User: Arginine stands out at this site, recurring across the loops, strands and helix that an antibody Fv faces on a peptidase inhibitor I78 family protein from Sphingomonas.

The target sequence is: MTTVATYGLTAAAMIAALAGCATTPPPREPAGPCRVDEAVRMRYVGTRFRLPMRDEMRYATDSRIARVIRPGDITTQDFREDRLNILVDDARRVEGLRCG

The starting Fv is: VH: QVQLQESGPELVKPGASVKISCKASGYTFTKDYISWVKQSNGKSLEWIGIIDMLNGKTNYNQKFKGKATLTVDQASSTAYMQLNSLTSEDSAVYYCVREGSGSPKSEYWGQGTTLTVSS VL: DIVLTQSPSSIYASLGERVTLTCKASQDILDELNWFQQKPGKSPKTLIYRASKLIDGVPSRFSGGGSGQDYSLTISSLEFEDIGIYYCLQMAYNSDTFGGGTRLEIK

In silico complex, binder last:
């Protein structure tokens, strides 16, 4: 009876199989398309921008690249489906998140 | 003109607490941050932390967690810093610094509050 | 914490000289760097924000440059009122940090 593995895993094997689905290795590198859902907006918009957040938000939106846009920045008019735009004001508050 | 007015100098005994105020005037601040900075020996600068004047959210330098507590009174446009369990190491000039999002870009320093902890 | 290394520690320069101060960060700070001046007994005054942008009312002889980890402040023509200590400050990470300062004097 393989119950030792199952009991060592019962809570943990059923939970560990589910937890195995939930546990890392390192996250897969995001490739797009970029998606900003309301939970992500609520987490980041209105907060003070710190550079580590750029990569955090990139992963949270499945974006291959992210750029920070500050007041007065000249930006391209192109659209990139794999890019996150992080809009920041002069007080370094995150004002918005947009794919493109 | 925007000005930051800090409370006056403090002479206190070790073990006491002190509360330093920083009042903004010239504009109603609702989206600003107030940072606090310690300057020792007229040179050595350390960032203590920052408070969001809109929602009171704080972020502290780990070194100052437990030493400093930042609060805000939006109605009076006043930020506060309380320093606890004072020692002679806390003797310094303390500045508040306003980071605004307005135009033109402004960043204002208070006049400084000198704290002397006598032993 | 991010270390900011300022150099030189002191500058002695003549009136009208071009003066350049440097600030090197231990990691990329994505232009989240300010320069400020402090005169003895006075409150600091911010001159440059976001590495290169001039605070309104600051004389145009001041300019900021650099990117990544390497930043500079330039005074195109030194004046007596420019005497003081110049600091850089980074705000890109969870804790803001200051450089050690560069003292500027007229020789």
């Amino acid at each position: 009876m393989t119950t030792v593995a199952t009991y060592g895993l019962t809570a943990a094997a059923m939970i560990a199989a589910l937890a195995g689905c939930a546990t890392t290795p390192p996250p897969r590198e995001p490739a797009g398309p970029c998606r900003v859902d309301e939970a992500v907006r609520m987490r980041y918009v209105g907060t003070r921008f710190r550079l580590p957040m750029r990569d955090e938000m990139r992963y949270a939106t499945d974006s291959r690249i992210a750029r920070v846009i500050r007041p007065g920045d000249i930006t391209t008019q192109d659209f990139r489906e794999d890019r996150l735009n992080i809009l920041v004001d002069d007080a370094r508050r995150v004002e918005g998140l947009r794919c493109g | 003109q925007v000005q930051l007015q800090e409370s006056g100098p403090e002479l206190v005994k070790p073990g006491a607490s002190v509360k330093i105020s920083c009042k903004a005037s010239g504009y109603t601040f609702t989206k600003d941050y107030i940072s606090w900075v310690k300057q020792s020996n007229g040179k050595s600068l350390e960032w203590i932390g920052i408070i969001d004047m809109l929602n009171g959210k704080t972020n502290y330098n780990q070194k100052f967690k437990g030493k400093a507590t930042l609060t805000v009174d939006q109605a009076s446009s006043t930020a506060y810093m309380q320093l606890n369990s004072l020692t002679s190491e806390d003797s310094a000039v303390y500045y508040c610094v306003r980071e605004g999002s307005g135009s033109p870009k402004s960043e204002y320093w208070g006049q400084g509050t000198t704290l002397t902890v006598s032993s | 914490d991010i270390v900011l290394t300022q150099s030189p520690s002191s500058i002695y320069a003549s009136l009208g000289e071009r003066v350049t101060l440097t600030c090197k960060a231990s990691q990329d700070i994505l232009d989240e760097l300010n320069w400020f001046q402090q005169k003895p007994g006075k409150s600091p005054k911010t001159l440059i924000y976001r590495a290169s942008k001039l605070i309104d009312g600051v004389p145009s002889r001041f300019s900021g440059g650099g990117s990544g980890q390497d930043y500079s402040l330039t005074i195109s023509s030194l004046e007596f009122e420019d005497i003081g200590i110049y600091y850089c400050l980074q705000m890109a990470y969870n804790s803001d940090t200051f450089g050690g300062g560069t003292r500027l004097e007229i020789k």

How should I read the comparisons?

Reply: All structures and binding effects come from computer modelling, and none is measured. Each round changes the template, meaning the best design so far. VH and VL mark the binder's chains, each numbered sequentially rather than by an antibody scheme.

User: VH Asp52, in CDR-H2, forms a salt bridge with target Arg93. Is the Fv a worse binder after VH Asp52Asn?

Reply: Yes, it is predicted to bind far worse, so the template stands. No reliable pose emerges. Asparagine keeps the size of aspartate but drops its charge, which suggests that Arg93 needs an ionic partner here.

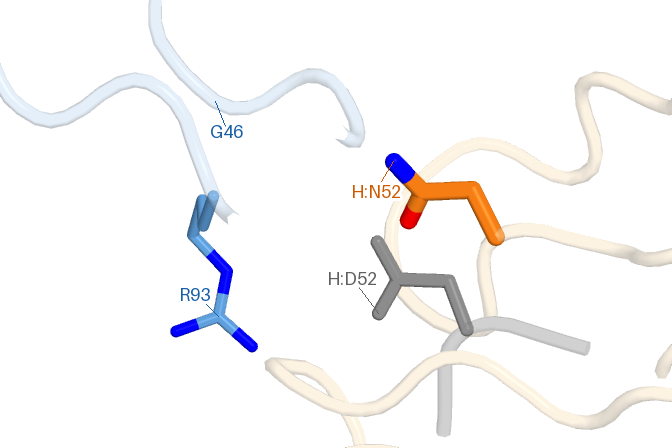
VH Asp52Asn beside target Gly46 and Arg93, with the old side chain gray, the new one orange and target residues blue. The close-ups each come from a single predicted structure, whose polar contacts are dashed; the discussion ignores those that don't recur across predictions.

User: VH Tyr33, in CDR-H1, hydrogen-bonds to the backbone of target Arg48 and lies against Arg48, Ala91 and Arg93. Should VH Tyr33Phe keep, gain or lose binding?

Reply: It is expected to gain binding, and Phe33 enters the template. The ring still rests on both arginines, without the hydrogen bond or the Ala91 contact. The hydroxyl appears dispensable and may have been costly to bury, though the contacts alone don't explain the gain.

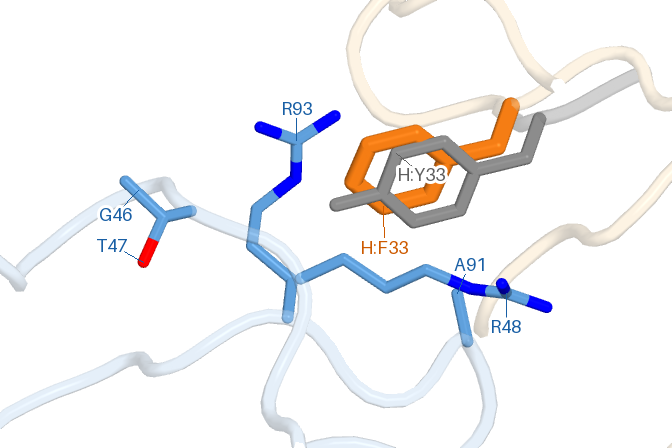
VH Tyr33Phe with target Gly46, Thr47, Arg48, Ala91 and Arg93.

User: That ring sits against target Arg48 and Arg93. What is the verdict on VH Phe33Glu: tighter, looser or the same?

Reply: About the same in the prediction, so Phe33 stays. Glutamate forms salt bridges with both arginines, and VL Leu30 picks up target Val68. However, Arg48 loses its contacts with VH Ile50 and VL Asp96, and VH Lys31 loses a salt bridge to target Glu95. The gains and losses plausibly cancel.

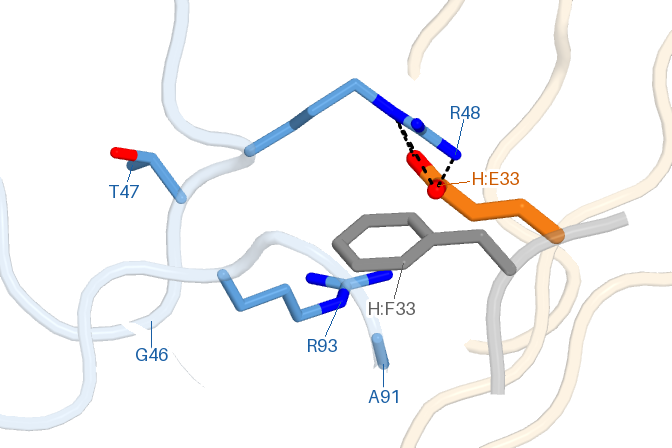
VH Phe33Glu with target Gly46, Thr47, Arg48, Ala91 and Arg93.

User: VL Asp96, in CDR-L3, pairs with target Arg48 and Arg50. Would VL Asp96Gly make a stronger or weaker binder?

Reply: Much weaker, as modelled, and it is dropped. The complex has no dependable pose. Glycine removes a carboxylate shared by two arginines, probably leaving their charge poorly compensated, and it may also loosen the loop.

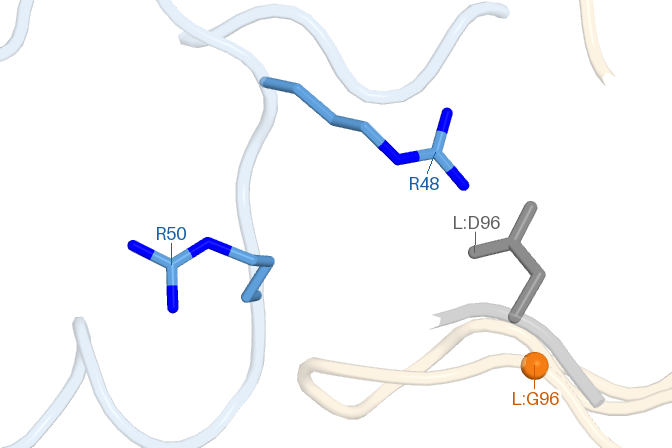
VL Asp96Gly with target Arg48 and Arg50.

User: VH Lys105, in CDR-H3, leans on target Asp90. Is binding worse or better with VH Lys105Leu?

Reply: Predicted binding is far worse, so lysine remains. Leucine still touches Asp90 and adds target Ala91, so the extra contact is no help. A branched, nonpolar side chain likely suits an acidic neighbor less well than a flexible, positive one.

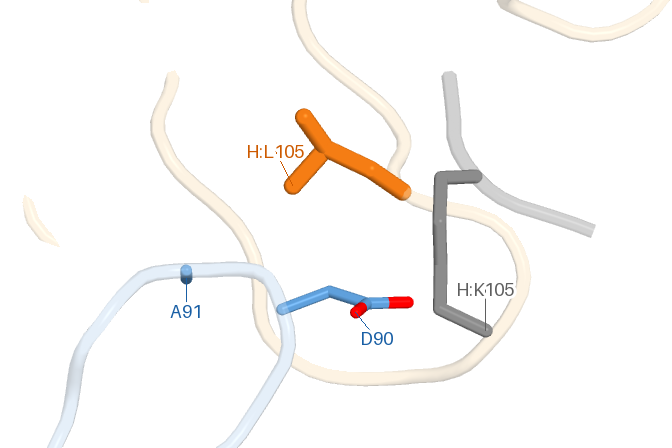
VH Lys105Leu with target Asp90 and Ala91.

User: VL Arg50, in CDR-L2, lies against target Arg70 despite their like charges, and forms a salt bridge with target Asp90. Does VL Arg50Lys leave a worse binder than the template?

Reply: Yes, far worse by prediction, and it is set aside. The Fv cannot be placed with confidence. Since the charge is preserved, shape may be what matters: arginine's flat guanidinium group can stack on another arginine and offer several hydrogen bonds, which lysine cannot match.

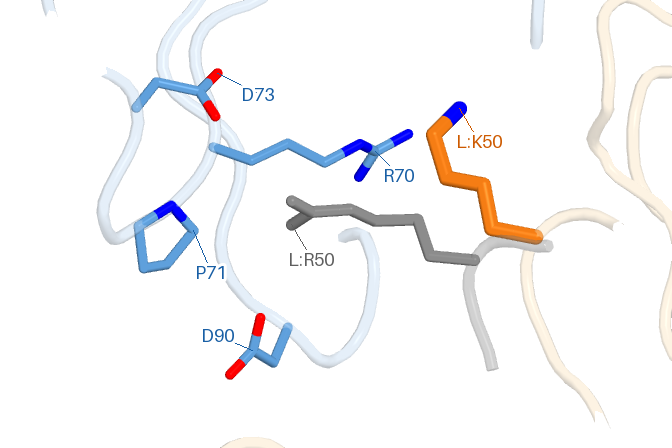
VL Arg50Lys with target Arg70, Pro71, Asp73 and Asp90.

User: VH Glu99, in CDR-H3, forms salt bridges with target Arg48 and Arg92. Is VH Glu99Ile expected to keep, gain or lose binding?

Reply: It is likely to keep about the same binding, and Glu99 is retained. Ile99 and VH Phe33 both touch target Ala91, while Arg92 gains a hydrogen bond from VL Asn34 and has the positive VH Lys105 nearby. The new packing and hydrogen bond may offset the lost salt bridges in this particular template.

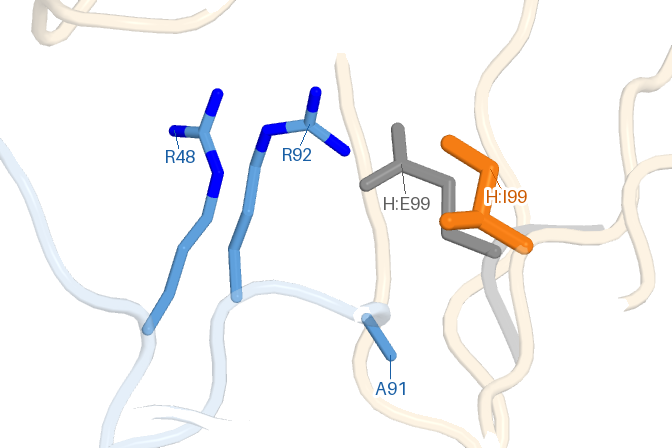
VH Glu99Ile with target Arg48, Ala91 and Arg92.

User: VH Ile50, in CDR-H2, rests against target Arg48. Is VH Ile50Leu tighter, looser or the same?

Reply: The computed binding is about the same, so Ile50 stays. Leucine keeps the Arg48 contact, and VH Asn59 gains a hydrogen bond to target Arg50 without evident benefit. Either aliphatic shape seems able to support the arginine's side chain.

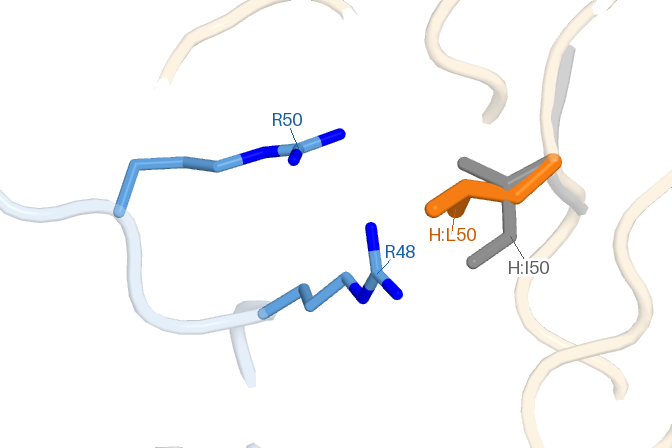
VH Ile50Leu with target Arg48 and Arg50.

User: Back to VL Asp96 and its salt bridges with target Arg48 and Arg50. Would you call VL Asp96Pro stronger or weaker?

Reply: Much weaker in the prediction, leaving the template as it is. Again no trustworthy pose appears. Flexible glycine and rigid proline fare alike, which points to the missing carboxylate as the common cause, although either could also distort the loop.

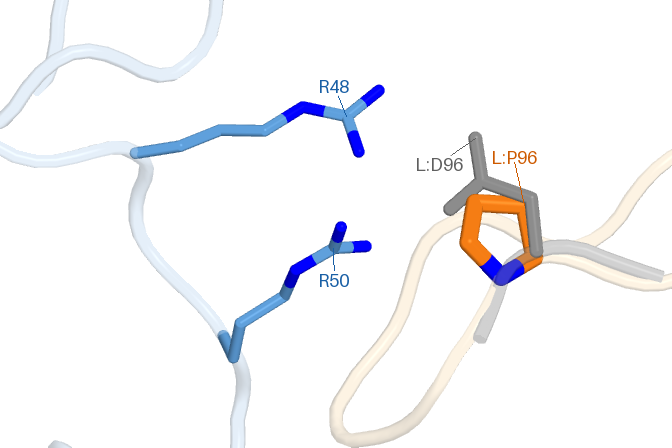
VL Asp96Pro laid onto the earlier design's pose, with target Arg48 and Arg50.

User: VH Glu99 still pairs with target Arg48 and Arg92. Is binding worse or better with VH Glu99Lys?

Reply: Far worse, as modelled, and the mutation is discarded. There is no convincing pose to inspect. Reversing the charge would put a cation between two arginines, so repulsion is the likely cause.

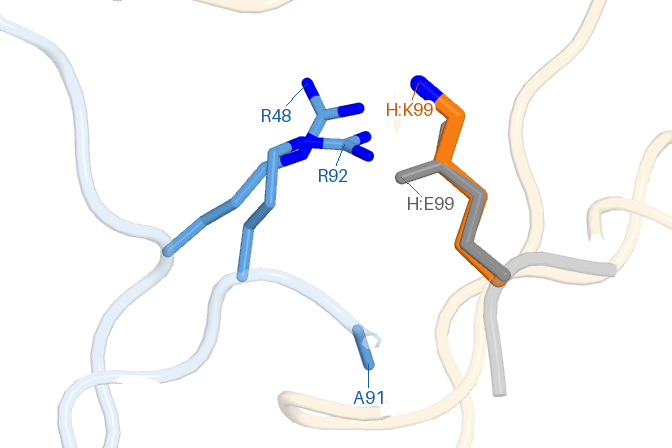
VH Glu99Lys laid onto the earlier design's pose, with target Arg48, Ala91 and Arg92.

User: VL Ser95, in CDR-L3, makes no lasting contact with the target. Is the Fv a worse binder after VL Ser95Pro?

Reply: No, it is predicted to bind better, and Pro95 joins Phe33 in the template. Proline makes no lasting contact either. VL Leu30 loses a backbone hydrogen bond to target Arg70, and VL Glu32 stops packing against target Arg92, so the contacts don't account for the gain. Proline may steady the loop that presents VL Asp96.

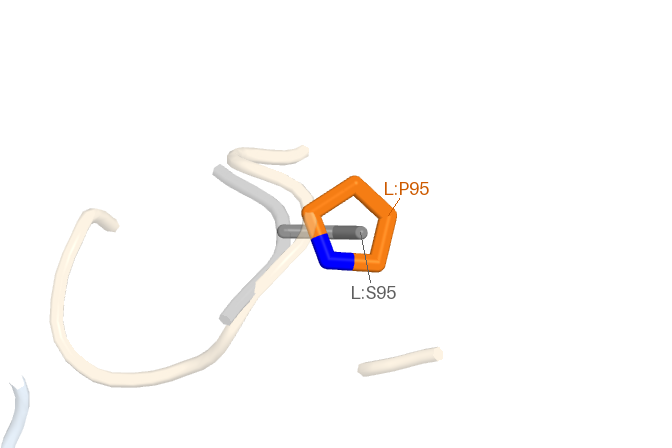
VL Ser95Pro, with no target residue close enough to be drawn.

User: VH Lys31, in CDR-H1, hydrogen-bonds through its backbone to target Arg93 and pairs with target Glu95. Should VH Lys31Arg keep, gain or lose binding?

Reply: It is expected to keep it, and Lys31 stays. Arginine reproduces both interactions, though VH Lys105 no longer packs against target Asp90. Either long cation apparently serves Glu95, and the backbone bond needs no particular side chain.

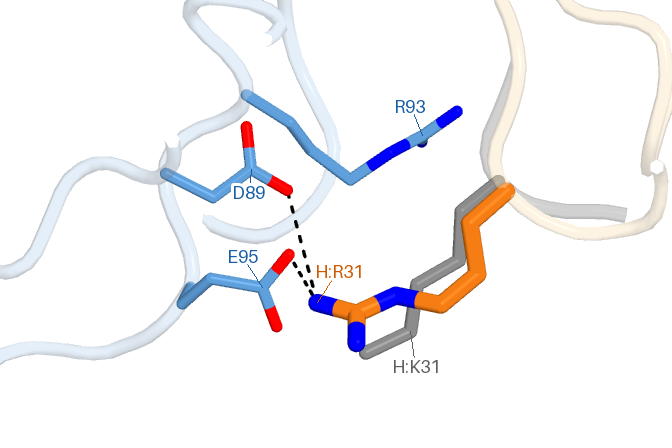
VH Lys31Arg with target Asp89, Arg93 and Glu95.

User: VL Ala92, in CDR-L3, touches target Leu51, and their backbones share a hydrogen bond. What is the verdict on VL Ala92Glu?

Reply: Much looser by prediction, so alanine remains. Glutamate still touches Leu51, hydrogen-bonds to its backbone and forms a salt bridge with target Arg92. But VH Glu99 loses Arg92, VH Lys31 loses its bond to target Arg93, and VH Lys105 slips off target Asp90. VH Phe33 now meets target Gly46 and Thr47, and VH Lys57 reaches the backbone of target Met42. The larger acid seems to compete for Arg92 and shift the whole fit.

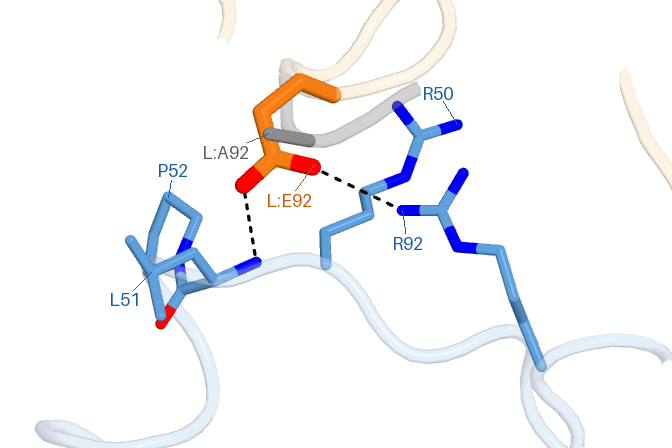
VL Ala92Glu with target Arg50, Leu51, Pro52 and Arg92.

User: VL Leu30, in CDR-L1, also lies against target Leu51. Would VL Leu30Phe be stronger or weaker?

Reply: Weaker in the model, and it is not kept. Phenylalanine touches Leu51 too but finds no new partner. The contacts give no clear cause, though the ring may be too bulky beside this helix.

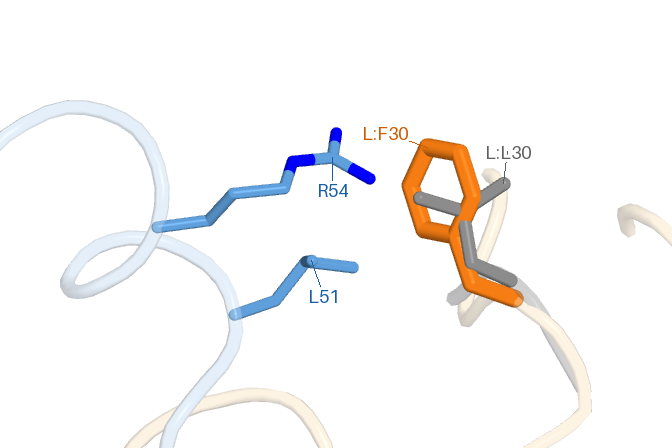
VL Leu30Phe with target Leu51 and Arg54.

User: In the template that now carries VL Pro95, VH Glu99 pairs with target Arg48 and Arg92. Is binding worse or better with VH Glu99Ile here?

Reply: Far worse, the prediction says, so Glu99 stays. This time no credible pose forms. The mutation was neutral before VL Ser95Pro, so its tolerance depends on the background. Perhaps a stiffer CDR-L3 prevents the adjustments that made up for the lost salt bridges.

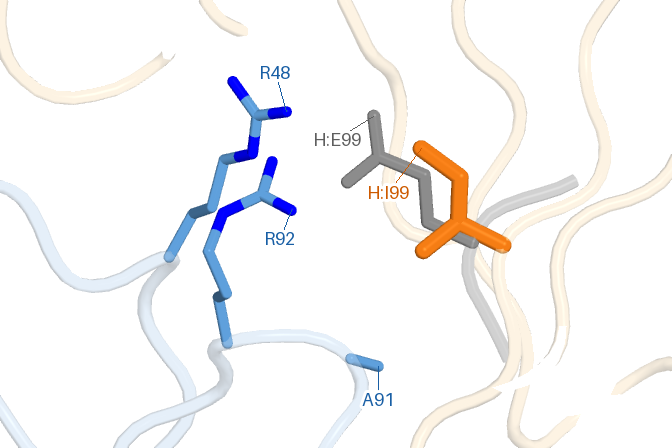
VH Glu99Ile laid onto the earlier design's pose, with target Arg48, Ala91 and Arg92.

User: With those same bridges to target Arg48 and Arg92 in place, does VH Glu99Arg give a worse binder than the template?

Reply: Yes, it is predicted to bind far worse, and the template is unchanged. The pose is again unresolved. Arginines can stack, but the matching result with lysine suggests that this spot disfavors positive charge.

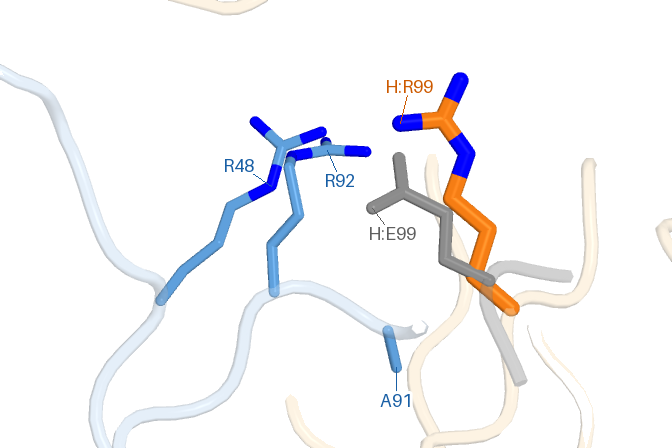
VH Glu99Arg laid onto the earlier design's pose, with target Arg48, Ala91 and Arg92.

User: VL Leu30 still rests on target Leu51. Is VL Leu30Asp expected to keep, gain or lose binding?

Reply: It is likely to gain binding, and Asp30 goes into the template. Aspartate keeps the Leu51 contact and adds a salt bridge with target Arg54 on the same helix. Given the phenylalanine result, this position seems to reward a compact acid more than added hydrophobic bulk.

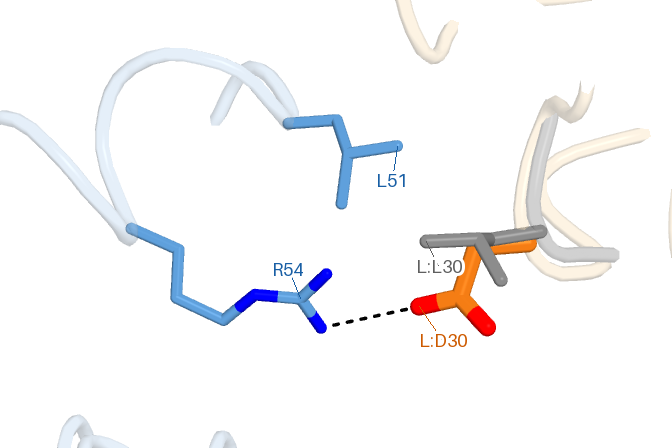
VL Leu30Asp with target Leu51 and Arg54.

User: Which design is best overall?

Reply: The one carrying VH Tyr33Phe + VL Ser95Pro + VL Leu30Asp. It is predicted to bind far better than the starting Fv, though confidence in its modelled interface is only moderate.

Its sequence is: VH: QVQLQESGPELVKPGASVKISCKASGYTFTKDFISWVKQSNGKSLEWIGIIDMLNGKTNYNQKFKGKATLTVDQASSTAYMQLNSLTSEDSAVYYCVREGSGSPKSEYWGQGTTLTVSS VL: DIVLTQSPSSIYASLGERVTLTCKASQDIDDELNWFQQKPGKSPKTLIYRASKLIDGVPSRFSGGGSGQDYSLTISSLEFEDIGIYYCLQMAYNPDTFGGGTRLEIK

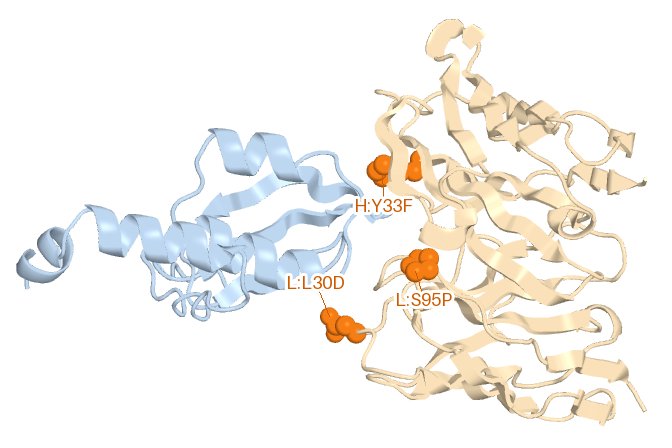
The whole final complex, with the target pale blue, the binder pale orange and the side chains that differ from the start as orange spheres.

User: What does this target want from a binder?

Reply: The predictions favor well-placed acids facing its arginines: VH Asp52 for target Arg93, VH Glu99 for target Arg48 and Arg92, VL Asp96 for target Arg48 and Arg50, and VL Asp30 for target Arg54. VL Glu32 also pairs with target Arg70, but was never varied.

Around those charges, they favor phenylalanine at VH 33, where glutamate does comparably, and isoleucine or leucine at VH 50. They prefer a small residue at VL 92 against target Leu51, and proline at VL 95, probably for loop shape. Positive side chains have their places too: lysine or arginine at VH 31 for target Glu95, lysine at VH 105 by target Asp90, and arginine specifically at VL 50 against target Arg70.

They argue against removing the central acids, putting a cation at VH 99, making VH 105 nonpolar or enlarging VL 30. They also discourage adding an acid that competes for an arginine already paired, as glutamate appears to do at VL 92.